Designing a minibinder against dTDP-4-dehydrorhamnose 3,5-epimerase

This site on dTDP-4-dehydrorhamnose 3,5-epimerase from Gammaproteobacteria poses a mixed chemical problem. Its strands and loops expose hydrophobic side chains, backbone groups that need hydrogen-bond partners, and charges of both signs. A binder, here a minibinder of 94 residues, has to cover the greasy parts without stranding the polar ones. Every structure and every effect on binding below is computed by a predictive model, not measured.

The target sequence is: MQLKCDEKPIKGVVEILSPRLGDARGSFSRWFCAEQLCPHIENLSFRQMNHSENFLKGTVRGLHYQLGPQREYKIVRCIRGIVSDVVVDLRKTSDTFLQHTTVVLCAAKNNALIIPPGCAHGFQVLEHDSQLLYLHTADYLPNYEGGVHPNDPKLNIQWPLPITEISVRDNGLPKLPGYFKGLSL

The starting binder sequence is: MGLKDFKDFRDFKNFKGSKGERKKIRKAYRLLFEAFQALSEEEYREYMRYFKIVIKEGEKFEDDEDIRHDLEIAKILMEQEKESYERQKKKKKQ

A model of the two together, with the target as the first chain:
Amino acid sequence: MQLKCDEKPIKGVVEILSPRLGDARGSFSRWFCAEQLCPHIENLSFRQMNHSENFLKGTVRGLHYQLGPQREYKIVRCIRGIVSDVVVDLRKTSDTFLQHTTVVLCAAKNNALIIPPGCAHGFQVLEHDSQLLYLHTADYLPNYEGGVHPNDPKLNIQWPLPITEISVRDNGLPKLPGYFKGLSL
Amino acid sequence: MGLKDFKDFRDFKNFKGSKGERKKIRKAYRLLFEAFQALSEEEYREYMRYFKIVIKEGEKFEDDEDIRHDLEIAKILMEQEKESYERQKKKKKQ
């Protein structure tokens, strides 16, 4: 069962397409294969798996990243419902610095997204009760967390729906200064 | 109604707005979300054609909130599939 990896314009951002083998009883699909994914994830070793429940359509979460001694890759999969996932390139030396890409993650599509270190992640809930599964290559290191406001005018992210909910924490995230020079990895 | 192969989309024309047709279009959207991956240029063109048909027929049910929702998602997915296919096509020609 072959995963299809579609490299996005931001280097290191990769969409994973998981075929679903099904019959009248249900289906089987492969969400992870170390051999097929190791070309896209340096030092592939997951340290955490997290589950996100999002009840209200239009909710925005993010934009978040984590620095520190552990270089964090994420794999994000929508296991129920539909979200619009946004990845922002904050890497100082990247050819796509300050660009963003949007990928719809959909349980029916059975896709996932690899997000490399130095990129910020966020999403908008497009369907009530959407759920995401996260695999992380780093421990949770709260002292190394960072973020950018989801409505930052320099990024100019076009969220598909009106925003219905943002947490107090996320609404307090900073907007990029005019002289933002990027993240060093 | 099922999308066993893409033949079910051919019967998806000239809807009049009946309750049965509303269920059929809802299923068509959800199956289209599953069957999005083009393996060849011919399949890509058929996927894009079926996206356009389902979007066009779905606009006839604008009074249905669930269909309007699926319609907007289908538009987003269609554009993302176009971008992905064109990028992969350029890589193969290089």

Most of the starting interface comes from the binder's fourth helix. Its Ile73, Ile76 and Leu77 cover a patch formed by target Ile82, Val104 and Pro160, while its polar far end meets the target stretch from Asp6 to Pro9. The second helix and the loop after it supply further contacts. Each candidate is built from the best design so far, the incumbent, and compared with it.

The first candidate, Gln37Ser, is predicted to be about indistinguishable from the incumbent. Both glutamine and serine at this binder loop position only graze target Leu17, so shortening the polar side chain seems to give up little and gain little. The starting design stays.

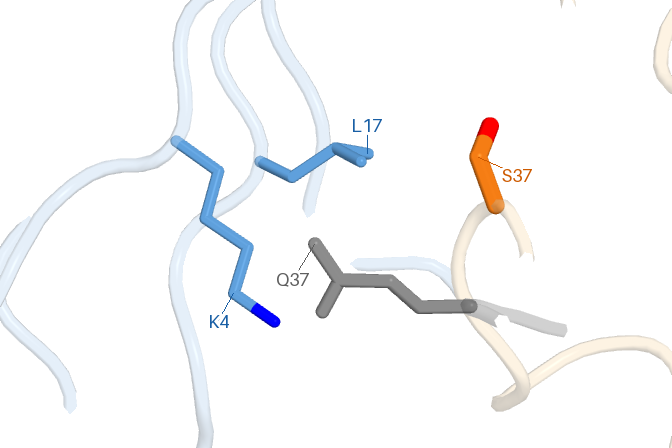
Gln37Ser, with the old side chain in gray, the new one in orange, and target Lys4 and Leu17 in blue. These views use one predicted model apiece and draw its polar contacts as dashes; the text goes by what most predictions agree on, which may be fewer bonds.

For Glu81Ala + Arg87Lys, predicted affinity is lower than the incumbent's. On the fourth helix, Glu81 forms a salt bridge with target Lys109, while Arg87 pairs with target Asp6, hydrogen-bonds to the backbone of Glu7 and lies against Lys8 and Pro9. The candidate cannot be placed reliably on the target. Disrupting either salt bridge could explain the loss, and neither substitution is kept.

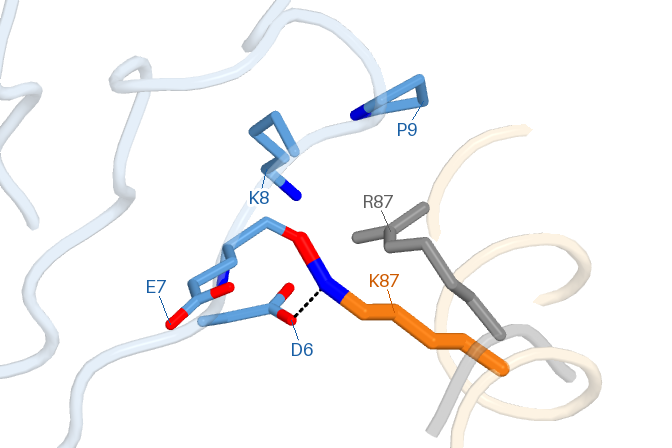
Arg87Lys beside target Asp6, Glu7, Lys8 and Pro9.

Applied to this binder, Ile76Val + Leu77Arg + Glu81Asp + Lys91Met is predicted to be detrimental to binding. In the incumbent, Ile76 and Leu77 rest on target Val104, and Glu81 and Lys91 pair with target Lys109 and Glu7, respectively. The substitutions put a charge at the hydrophobic patch, shorten side chains and neutralize position 91. With no trustworthy structure of the complex, any of these may be responsible, and the set is dropped.

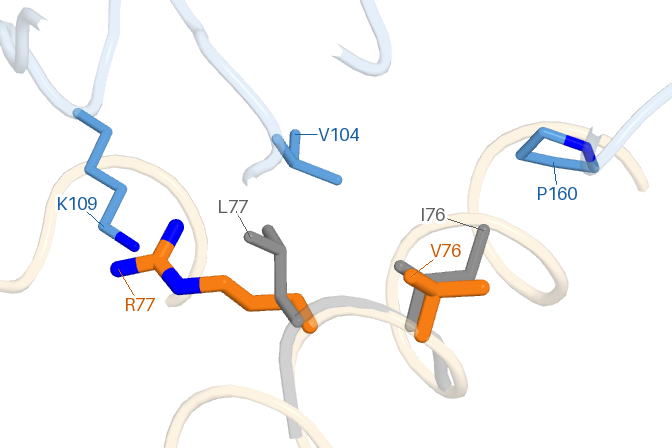
Ile76Val + Leu77Arg, laid onto the earlier design's pose, with target Val104, Lys109 and Pro160.

Our model suggests that His69Arg hinders recognition of the target. His69, early in the fourth helix, hydrogen-bonds to the backbone of target Leu126. The arginine candidate has no well-defined binding mode, but a plausible inference is that the longer side chain cannot present its donor groups at the same spot. Histidine remains.

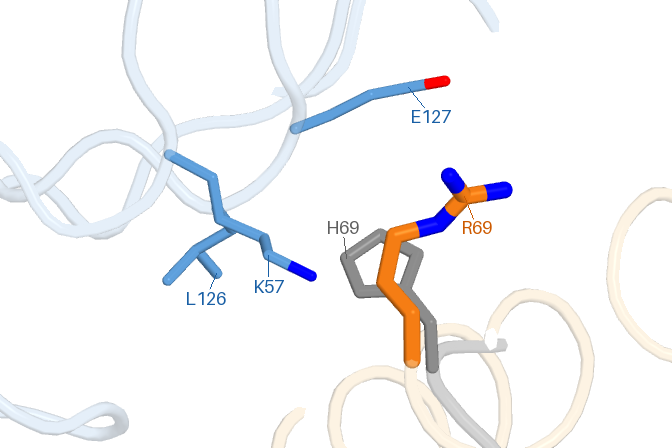
His69Arg near target Lys57, Leu126 and Glu127.

Following Ser84Tyr + Gln88Tyr, the modelled complex shows impaired binding. The original residues sit a turn apart on the fourth helix, and both hydrogen-bond to target Asp6. Tyrosine also donates hydrogen bonds, but from the end of a bulky ring that may not fit here. The model leaves the new arrangement unresolved, and the pair is discarded.

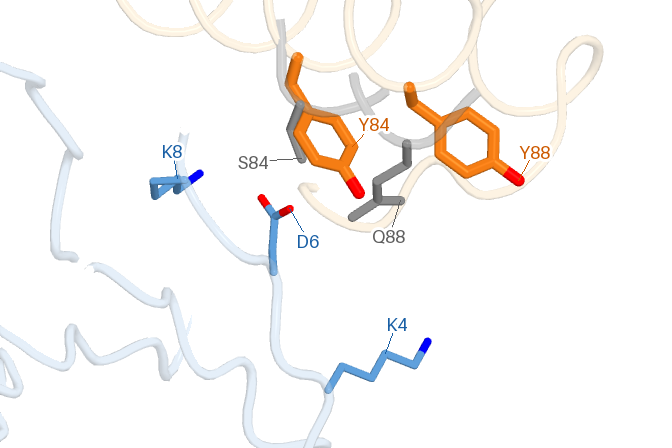
Ser84Tyr + Gln88Tyr with target Lys4, Asp6 and Lys8.

With Phe36Val + Lys91Arg, the binder is expected to perform much like the incumbent. Loop residue 36 trades contact with target Lys109 for contact with Leu17, and binder Phe33 gains a backbone-to-backbone hydrogen bond with Lys109. Residue 91 exchanges its salt bridge with target Glu7 for a hydrogen bond to that residue's backbone. Gains and losses may cancel, and the starting design stands.

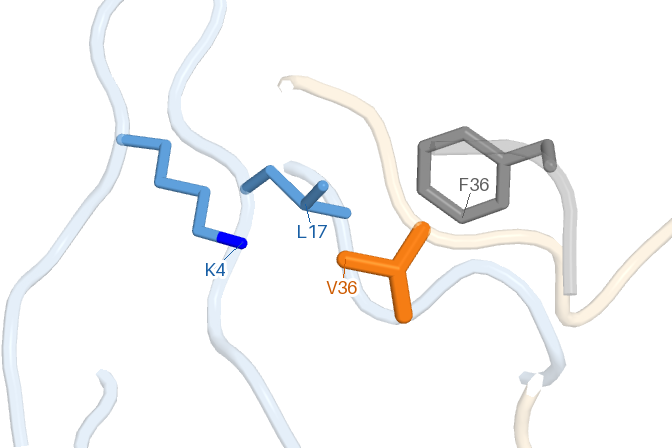
Phe36Val, with the old binder laid onto the new pose, near target Lys4 and Leu17.

Glu72Leu + Gln80Glu is predicted to bind far more tightly than the incumbent. Both positions lie on the fourth helix. Glu72 has no lasting contact with the target, whereas leucine settles against target Pro160 and extends the hydrophobic face. Glu80 retains glutamine's hydrogen bond to the backbone of target Val104 and its contact with Val103, loses the bond to Thr102, and adds packing against Val104. Burying more nonpolar surface is a likely explanation, although neither substitution can be credited alone. This candidate becomes the incumbent.

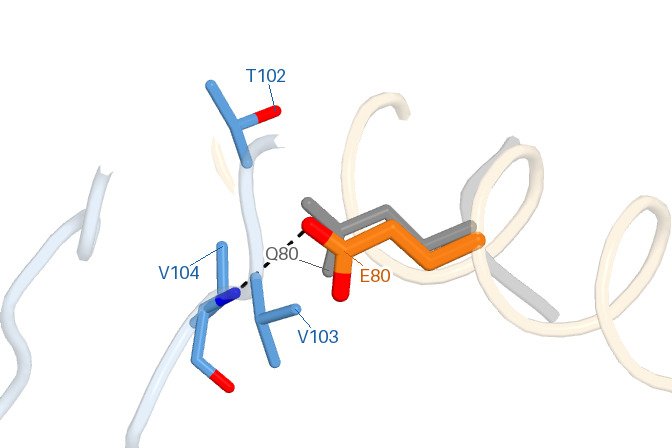
Gln80Glu against target Thr102, Val103 and Val104.

For Leu39Asp + Gln88Arg, computed affinity is higher than the incumbent's. In the binder loop, Leu39 only brushes target Lys4, but aspartate forms a salt bridge with it, and the backbone of binder Gln37 gains a hydrogen bond to the same lysine. Gln88 no longer has a stable partner in the incumbent, and arginine only just reaches target Asp6. The contacts suggest that complementing Lys4 helps, without isolating that effect. Both substitutions are carried forward.

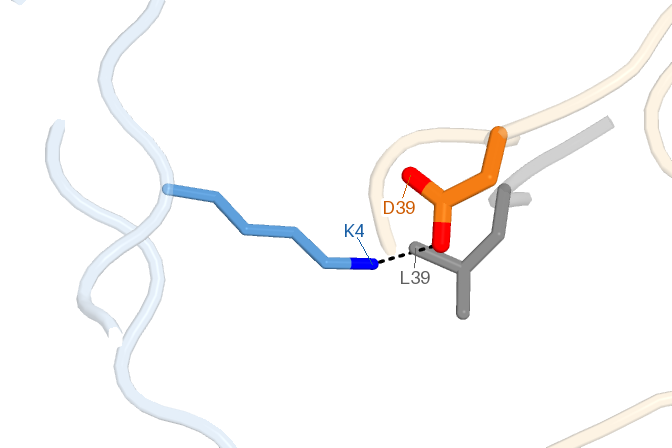
Leu39Asp beside target Lys4.

Applied to this incumbent, Arg87Lys is predicted to be strongly detrimental to binding. Lysine hydrogen-bonds to the backbone of target Glu7 and Lys8, but gives up the salt bridge with Asp6 and the packing against Lys8 and Pro9. The bond from binder Gln37 to target Lys4 also disappears. Since the charge is unchanged, the likely difference is arginine's broad, flat guanidinium group, which can engage several partners at once. Arg87 stays.

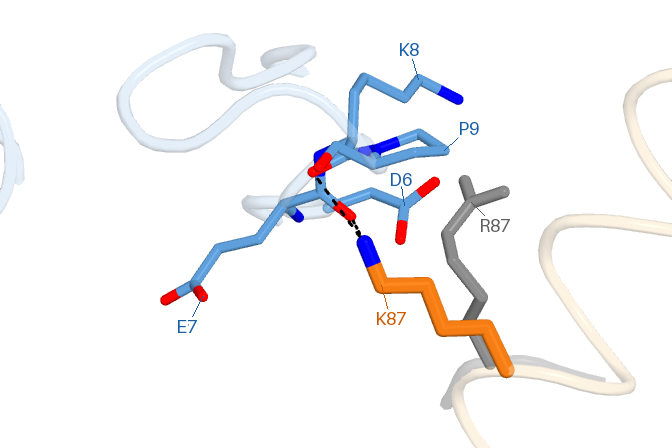
Arg87Lys along the target segment Asp6, Glu7, Lys8 and Pro9.

Our model suggests that His69Val + Leu77Ala greatly hinders recognition of the target. Valine keeps the contact that histidine now makes with target Leu161, but its side chain cannot hydrogen-bond to the Leu126 backbone. Alanine no longer reaches target Val104, and binder Gln37 again loses its bond to Lys4. A new salt bridge from binder Asp66 to target Lys57, and contact between binder Ile73 and Leu126, apparently fail to compensate. The incumbent holds.

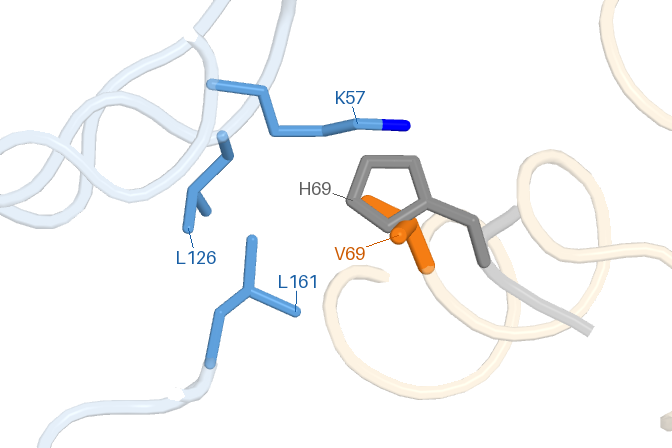
His69Val among target Lys57, Leu126 and Leu161.

Following His69Val + Glu80Leu, the complex shows severely impaired binding in the model. Each substitution removes a side chain that hydrogen-bonds to target backbone, at Leu126 and Val104, respectively. Covering backbone polar groups without offering a partner is generally costly, which may apply here, though no dependable structure emerges to confirm it. Neither change is retained.

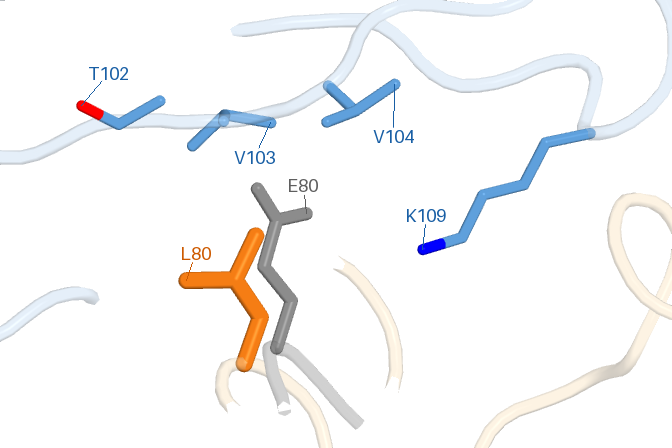
Glu80Leu with target Thr102, Val103, Val104 and Lys109.

With Glu34Tyr + His69Phe, the binder is predicted to underperform the incumbent. On the second helix, Tyr34 keeps the contact with target Ala108 and adds Arg20. Phe69 lies against target Lys57, Ile82 and Leu126, and binder Ile73 also reaches Leu126, but histidine's backbone hydrogen bond and its contact with Leu161 are gone. The added packing may be a poor exchange for that bond, although the tyrosine could share the blame. The pair is set aside.

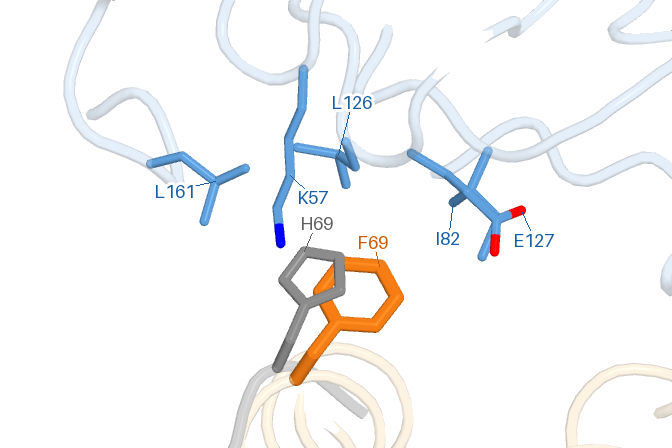
His69Phe among target Lys57, Ile82, Leu126, Glu127 and Leu161.

Phe33Arg + Glu34Phe + Phe36Arg + Lys91Glu is expected to bind far more loosely than the incumbent. Phe33 normally covers target Ile82, a poor neighbour for a charged group, and reversing the charge at 91 would turn attraction to target Glu7 into repulsion. Glu34 rests on target Ala108, while Phe36 by now only skims Lys4 and Leu17. The model finds no convincing placement, so the causes cannot be separated, and the incumbent is unchanged.

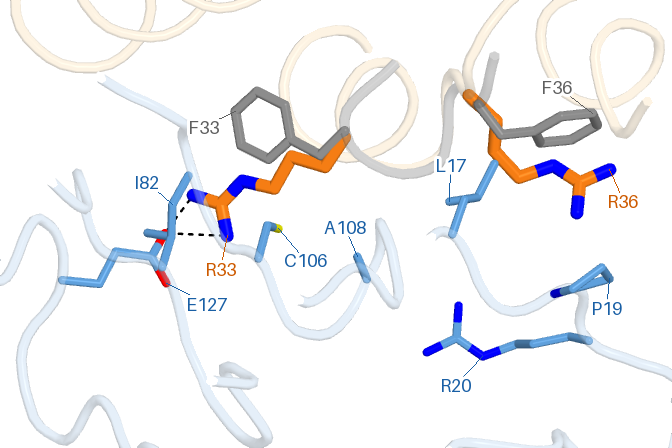
Phe33Arg + Phe36Arg near target residues including Leu17, Arg20, Ile82 and Ala108.

For Phe36Gly, predicted affinity is higher than the incumbent's. Glycine makes only glancing contact with target Lys4, Leu17 and Lys109, so its own contacts explain little. Its binder neighbour Gln37, however, now hydrogen-bonds to the backbone of target Cys5 and Glu15 and leans on Asp6. Removing an underused ring, or adding backbone freedom, probably lets the loop seat more closely. Gly36 joins the incumbent.

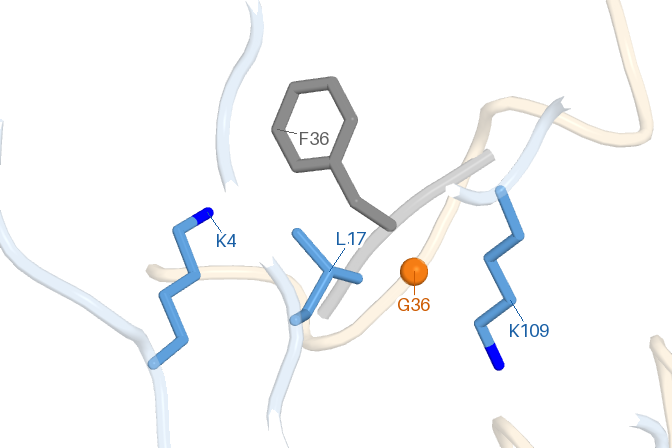
Phe36Gly with target Lys4, Leu17 and Lys109.

Applied to this binder, Glu34Arg + Gln37Leu + His69Asn + Ile76Leu is predicted to be beneficial for binding. Leu37 gives up glutamine's hydrogen bonds and nestles among target Lys4, Asp6, Glu15 and Leu17. Asn69 preserves the bond to the target Leu126 backbone while shedding histidine's packing, and Leu76 still covers target Val104 and Pro160. Arg34 stays on target Ala108, despite the nearby positive charge of Arg20. Elsewhere, binder Glu65 gains a salt bridge with target Lys57 and binder Asp39 presses against Lys4, although binder Asp70 approaches the like-charged Glu127. The gain belongs to the set as a whole, and all four substitutions are kept.

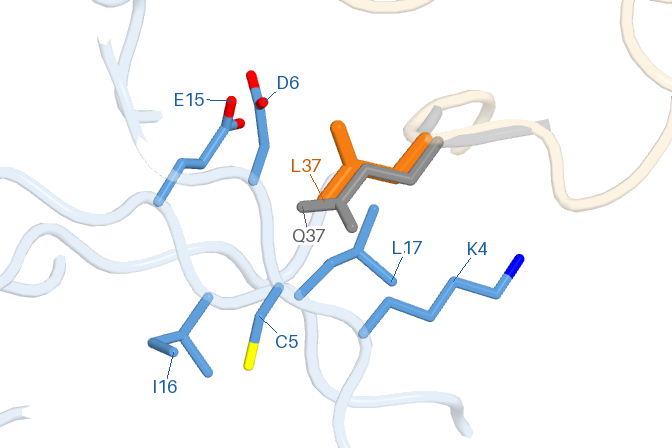
Gln37Leu among target Lys4, Cys5, Asp6, Glu15, Ile16 and Leu17.

This candidate is the best overall, with a confidently modelled interface and far better predicted binding than the start. It carries Glu34Arg + Phe36Gly + Gln37Leu + Leu39Asp + His69Asn + Glu72Leu + Ile76Leu + Gln80Glu + Gln88Arg.

Its sequence is: MGLKDFKDFRDFKNFKGSKGERKKIRKAYRLLFRAGLADSEEEYREYMRYFKIVIKEGEKFEDDEDIRNDLLIAKLLMEEEKESYERRKKKKKQ

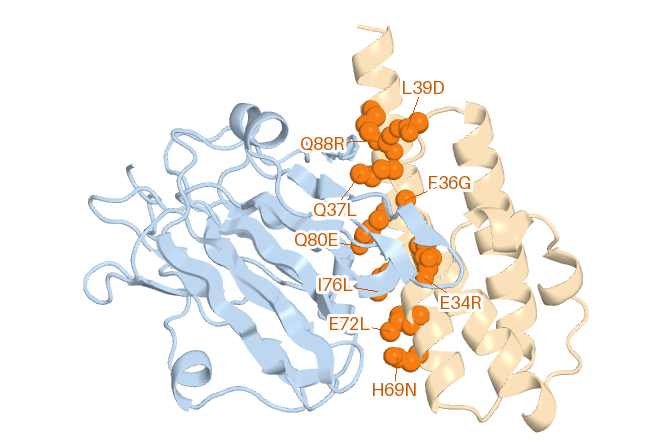
The whole final complex, with the target in pale blue, the binder in pale orange and the side chains that differ from the start as orange spheres.

The predictions favor a hydrophobic core bordered by well-placed polar groups. Aliphatic side chains at binder positions 72, 73, 76 and 77, together with Phe33, cover target Ile82, Val104 and Pro160. Beside them, a compact hydrogen-bonding residue at 69, histidine or asparagine, meets the target Leu126 backbone, and Glu80 meets the backbone of Val104. Further along the helix, the predictions favor arginine specifically at 87, with Ser84 and a positive residue at 91, facing target Asp6 and Glu7. In the binder loop, they favor glycine at 36, accompanied by leucine at 37 and an aspartate at 39 opposite target Lys4.

The clearest substitutions to avoid are lysine at 87 and arginine at 69, each of which lowers predicted binding alone. Evidence from combined changes also argues against nonpolar residues at 69 or 80, tyrosines at 84 and 88, a truncated side chain at 77, charges at 33 or 77, and an acid at 91.